User: Which surface of the putative competence-damage inducible protein from an Erysipelotrichaceae bacterium does this minibinder cover?

Target: MNAKELSAIFRSSGRTLGAIESLTGGLFCETITSVPGASHFFKGGIVTYMTEEKVRLLNISYEEVDKYGVVSEQIASLMASRGARMLSTDYCVSFTGNAGPETMEGKPVGTVYIGFYCYNKVSVYHFELKGTRDEIRKECVNRAIDILAQLISTNN

Starting binder: SEEERRREVDELERIALSSVKGAPPGTVVIAVFVYDPETERLRFLVTFTFTITEDGITVTQERVDAPN

Co-folded model of the target and the binder:
Amino acid sequence: MNAKELSAIFRSSGRTLGAIESLTGGLFCETITSVPGASHFFKGGIVTYMTEEKVRLLNISYEEVDKYGVVSEQIASLMASRGARMLSTDYCVSFTGNAGPETMEGKPVGTVYIGFYCYNKVSVYHFELKGTRDEIRKECVNRAIDILAQLISTNN
Amino acid sequence: SEEERRREVDELERIALSSVKGAPPGTVVIAVFVYDPETERLRFLVTFTFTITEDGITVTQERVDAPN
């Protein structure tokens, strides 16, 4: 599944998509908007790269960050649900994890969590990806596109 | 119910499988968590282990034991 195919699915469904990115740094948003006509379904995204930005922009508490770490299923879930609310979208995808080259929060390079908000349901997928920093970031985007395509086909 | 949970896991398997199609030979492990609005907590649901070969993809599941 590629961004052009995902765009066609979302546009035919009438549903909207948003994104909250951390380790991917805007790469998902770039990939989606590179396809002409993305404005028909993609409302936008926010890059909450530093911990403070997750707190300030998404109203995630420092207590939650301290308890779970930012590379976690819990923070990925909050990013997706709060992002969907902030952007007023039917779907929202979130990305948090460790692209390397160094370990982070005691987690190996390639530990990633991708959250998906779909109406009132949230799911989080945990992957241990391999490769360079750039390869890990691109793989996050590719897997999110594949999963989104399945979620929207199943729900509508 | 247990039947609803089995359907949920089967659906998640199809979704997760889509993300590994076209991957090079090897093993891919995907853990899936689902938010429960009644408890306001994420619940670990299942881990899929996909084994990818030139002959195809096989999957095993490791679910949270549900001793209901």

Advisor: It covers an exposed strand edge and the helices flanking it. The binder's first strand pairs with the target's Val122 to His126, while its helix lies against the target's Arg143 to Thr154. All structures and binding outcomes here are computed predictions, not measurements.

User: What does the binder mutation I30Y do in round one?

Advisor: It makes the design more likely to bind, by the model, and is kept. On the binder's first strand, Ile30 rests against the target's Tyr125 and Phe127. Tyrosine preserves both contacts and also reaches the target's Arg143, forming a hydrogen bond. A ring with a polar tip seems suited to this aromatic patch bordered by a charge.

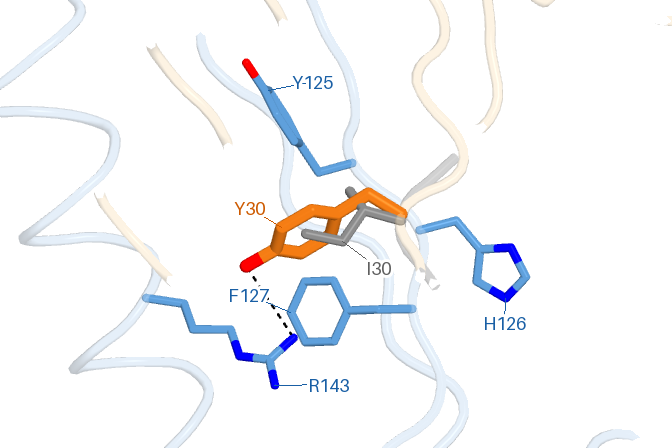
I30Y near Tyr125, Phe127 and Arg143, with the old side chain gray, the new one orange and target residues blue. Here and below, any dashes link polar atoms that lie close in one sampled model; the description keeps to bonds found in a majority of the models.

User: And A31D, next door?

Advisor: Binding becomes more likely again in the model, so Asp31 stays. Ala31 already touches the target's His126 and pairs with its backbone. Aspartate adds a side-chain hydrogen bond to that histidine, which probably reinforces the strand pairing.

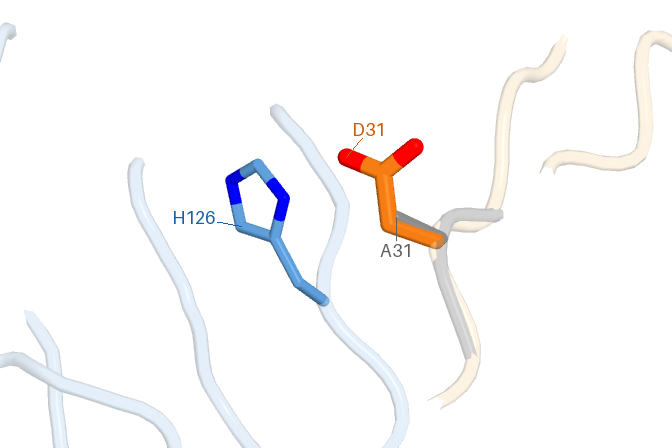
A31D beside the target's His126.

User: How does F33L fare, further along that strand?

Advisor: The model rates it less likely to bind than the best design so far. Like Phe33, leucine touches the target's Glu73 and pairs with the backbone of Val124. However, the binder shifts, gaining some contacts but losing those of Tyr30 against the target's Arg143 and Asp31's side chain with His126.

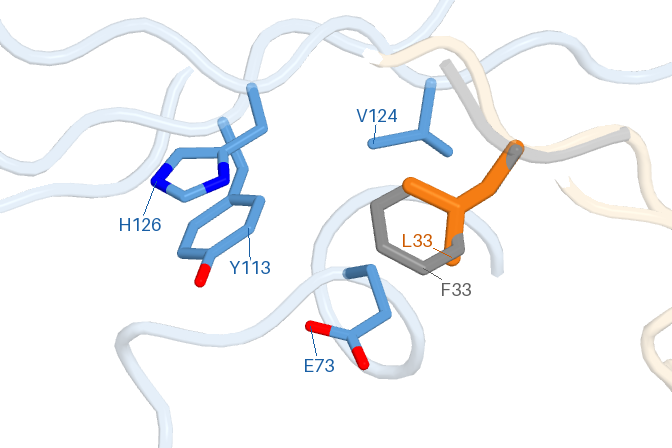
F33L with the target's Glu73, Tyr113, Val124 and His126.

User: What about F33V?

Advisor: This too is less likely to bind, by the model, so Phe33 remains. Valine keeps the same local contacts, but the binder again moves, and Asp31 loses its side-chain hydrogen bond to the target's His126. A large ring at position 33 may help hold the strand in place.

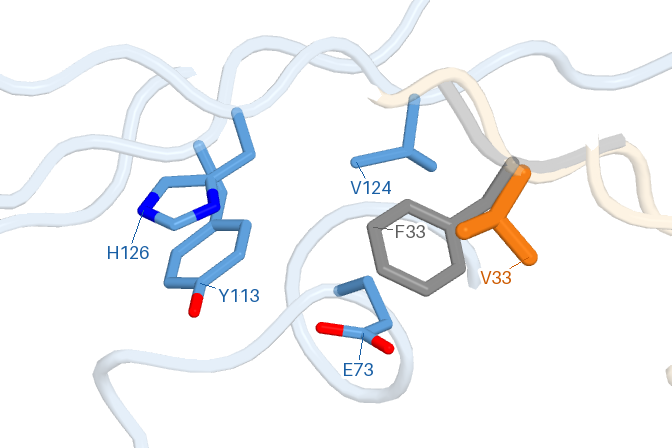
F33V among the target's Glu73, Tyr113, Val124 and His126.

User: What happens with E11D, in the binder's helix?

Advisor: The predicted chance of binding is about the same, and Glu11 stays. Glutamate leans on the target's Thr154, whereas the shorter aspartate has no consistent partner. That contact apparently contributes little.

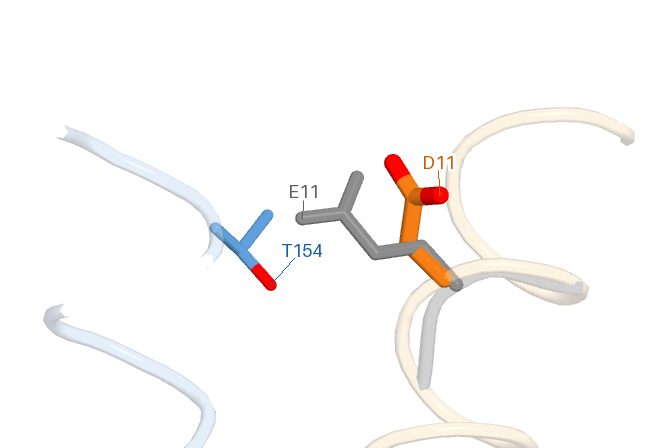
E11D near the target's Thr154.

User: And the neighboring L12M?

Advisor: The model finds it about as likely to bind, so Leu12 is retained. Both leucine and the more flexible methionine only graze the target's Tyr125, leaving the interface much as it was.

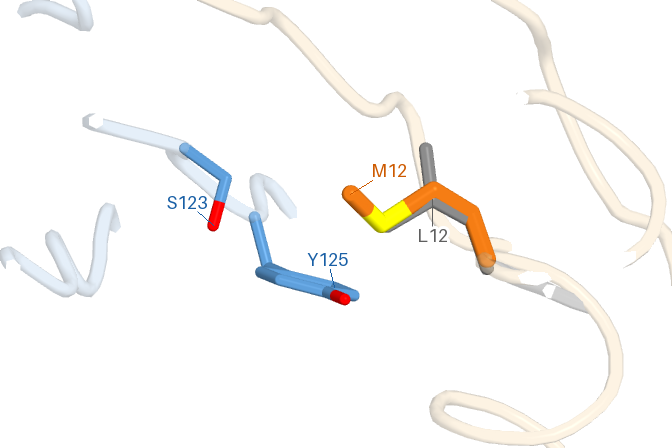
L12M beside the target's Ser123 and Tyr125.

User: What does D31N do?

Advisor: It leaves the modelled likelihood of binding essentially unchanged, and Asp31 stays. Asparagine reproduces both the backbone and side-chain hydrogen bonds to the target's His126. Since it is neutral, hydrogen bonding seems to matter more here than negative charge.

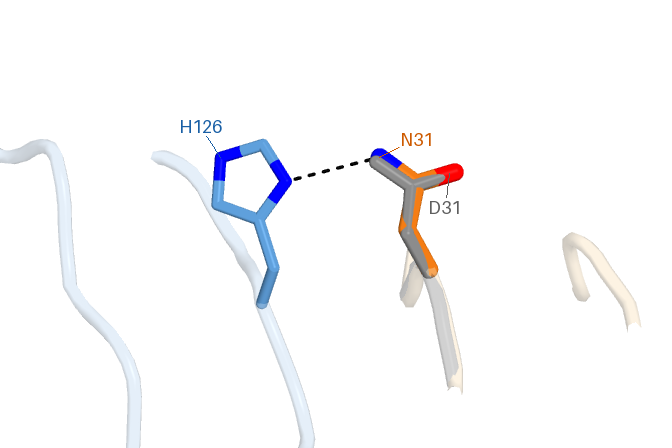
D31N next to the target's His126.

User: How about L42Y, on the binder's second strand?

Advisor: By the model, that design is far less likely to bind and is dropped. Leu42 nestles against the target's Glu73, Ser77 and Val124. Tyrosine hydrogen-bonds to Ser77 and the backbone of Gln74, but gives up Glu73 and Val124. The new bonds may be poor compensation for leucine's compact, hydrophobic fit.

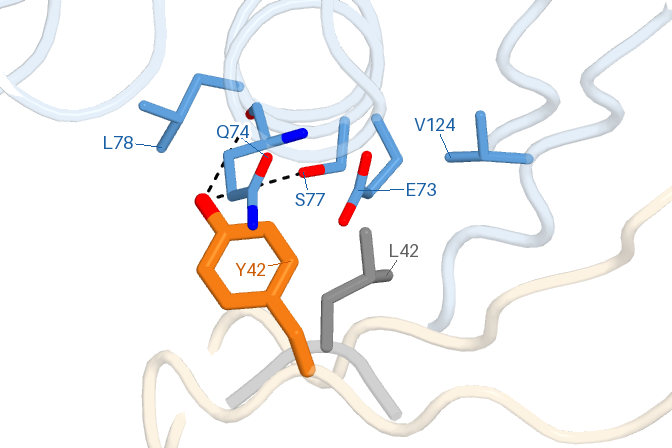
L42Y with the target's Glu73, Gln74, Ser77 and Val124.

User: What comes of S19D, in the helix?

Advisor: Binding is far less likely in the model, so Ser19 remains. Serine lightly brushes the target's Arg143, Asp146 and Ile147. With aspartate, the binder cannot be placed reliably, so its contacts are unknown. Repulsion from Asp146 or a charge crowded against Ile147 could be responsible.

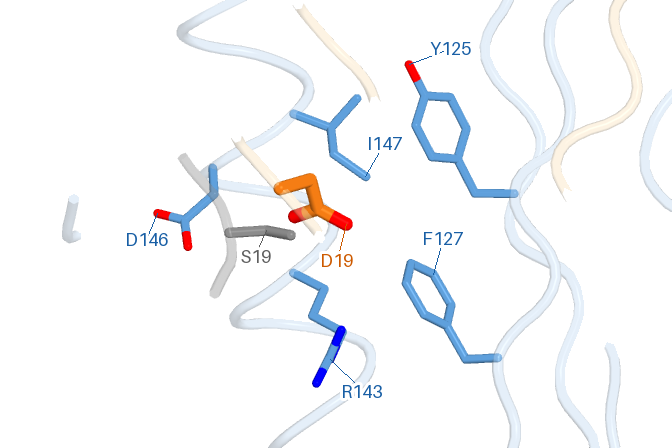
S19D near the target's Arg143, Asp146 and Ile147.

User: And L12W?

Advisor: The model judges it much less likely to bind, and it is set aside. Where Leu12 only skims the target's Tyr125, tryptophan presses against Ser123, Tyr125 and Leu151. These added contacts do not explain the drop, though methionine's tolerance suggests the rigid ring is too bulky.

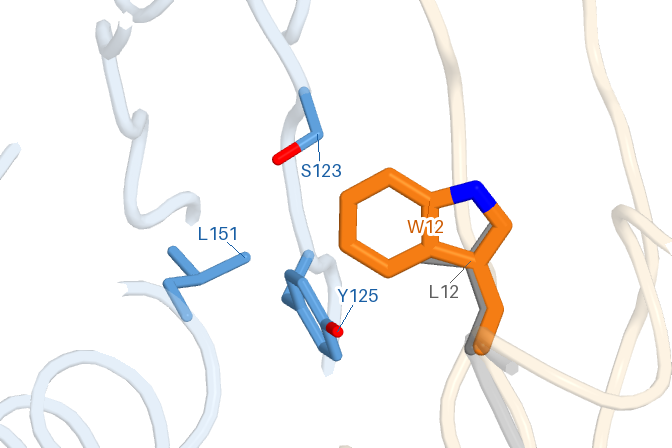
L12W among the target's Ser123, Tyr125 and Leu151.

User: What does R41W do on the second strand?

Advisor: It lowers the predicted likelihood of binding, so Arg41 stays. Arginine lies near the target's Lys67, another positive charge. Tryptophan removes that pairing but makes only glancing contact with the target's Tyr68. The contacts leave the decline unexplained.

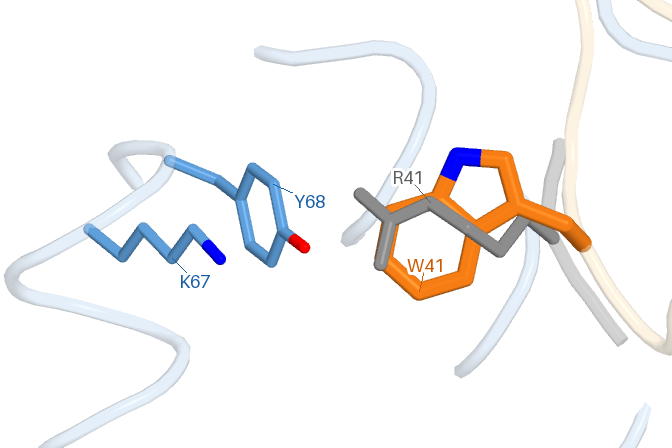
R41W near the target's Lys67 and Tyr68.

User: How does F33W compare?

Advisor: It is about as likely to bind as the best design so far, by the model, and Phe33 is retained. Tryptophan keeps the contacts with the target's Glu73 and Val124 and adds Tyr113 and His126. Together with leucine and valine, this suggests that an aromatic ring matters, while extra size brings no clear benefit.

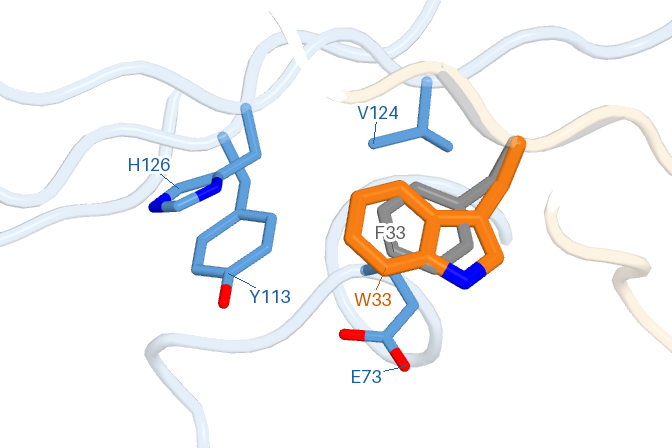
F33W with the target's Glu73, Tyr113, Val124 and His126.

User: What about P37V, in the loop after the first strand?

Advisor: The model makes this design more likely to bind, and it becomes the best design so far. Pro37 has no stable partner. Valine settles against the target's Ser81, Tyr117, Asn120 and Lys121, and forms a backbone hydrogen bond with Asn120. Proline lacks a backbone NH and restricts the chain, so replacing it may let the strand pairing extend.

Elsewhere, the binder's Glu8 gains a salt bridge to the target's Lys121, while the binder's Leu42 loses touch with Glu73 and Ser77.

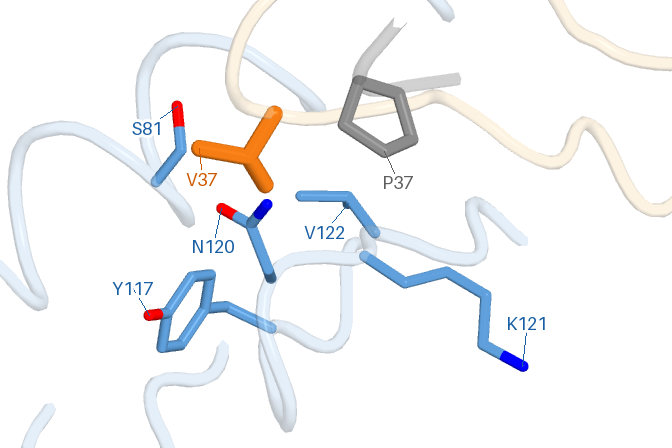
P37V near the target's Ser81, Tyr117, Asn120 and Lys121, with the old binder overlaid on the new pose.

User: And E40D, on the second strand?

Advisor: Predicted binding is about equally likely, so Glu40 stays. Both residues form a salt bridge with the target's Arg82, touch Leu78 and hydrogen-bond to Gln74 through their backbone. Aspartate also avoids the like charge of the target's Glu64, with no evident gain.

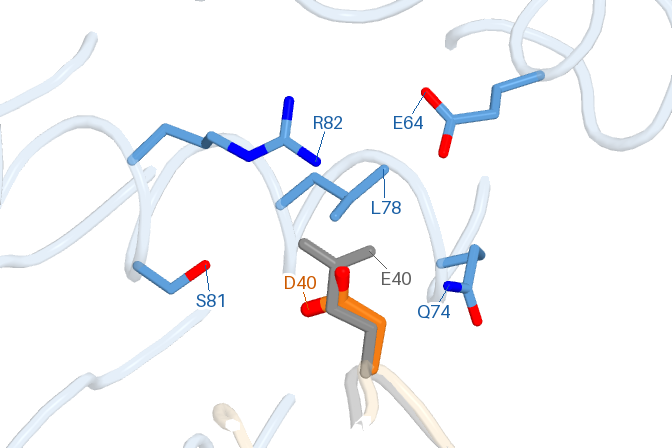
E40D among the target's Glu64, Gln74, Leu78 and Arg82.

User: What happens with Y30H?

Advisor: The design becomes far less likely to bind, by the model, so Tyr30 stays. Histidine touches only the target's Phe127, losing Tyr125 and the hydrogen bond to Arg143. It is probably too short and polar to span this patch.

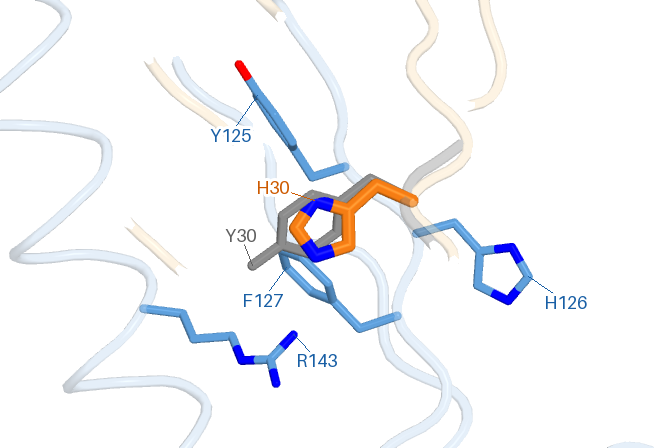
Y30H beside the target's Tyr125, Phe127 and Arg143.

User: And V37T?

Advisor: The model sees no real change in how likely it is to bind, and Val37 remains. Similarly shaped threonine keeps the target's Tyr117, Asn120 and Lys121, loses Ser81, and adds a hydrogen bond to Asn120's backbone. Shape and backbone pairing seem more important here than hydrophobicity.

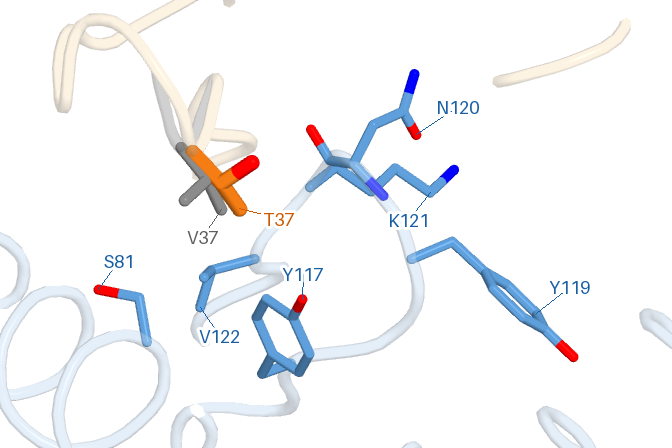
V37T near the target's Ser81, Tyr117, Asn120 and Lys121.

User: Which design is best overall?

Advisor: The one carrying I30Y, A31D and P37V. By the model, it is far more likely to bind than the starting design, and its interface is predicted with confidence.

Final binder: SEEERRREVDELERIALSSVKGAPPGTVVYDVFVYDVETERLRFLVTFTFTITEDGITVTQERVDAPN

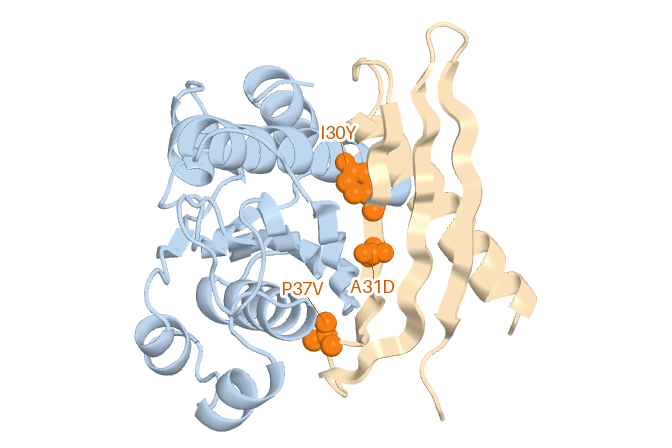
The final complex, with the target pale blue, the binder pale orange and the changed side chains as orange spheres.

User: What does this target want from a binder?

Advisor: The predictions favor backbone pairing from binder positions 31, 33, 35 and 37 to the target's His126, Val124, Val122 and Asn120. Along that stretch, they prefer tyrosine at 30, a hydrogen-bonding aspartate or asparagine at 31, a large aromatic at 33, and valine or threonine at 37. Either acidic residue at 40 can pair with the target's Arg82, while the binder's Ile15 supplies hydrophobic contact with the target's Ile147 and Leu151.

They disfavor histidine at binder position 30, smaller aliphatic residues at 33, proline at 37, aspartate at 19, and bulky aromatics at 12, 41 and 42. Extra contacts alone do not ensure better predicted binding.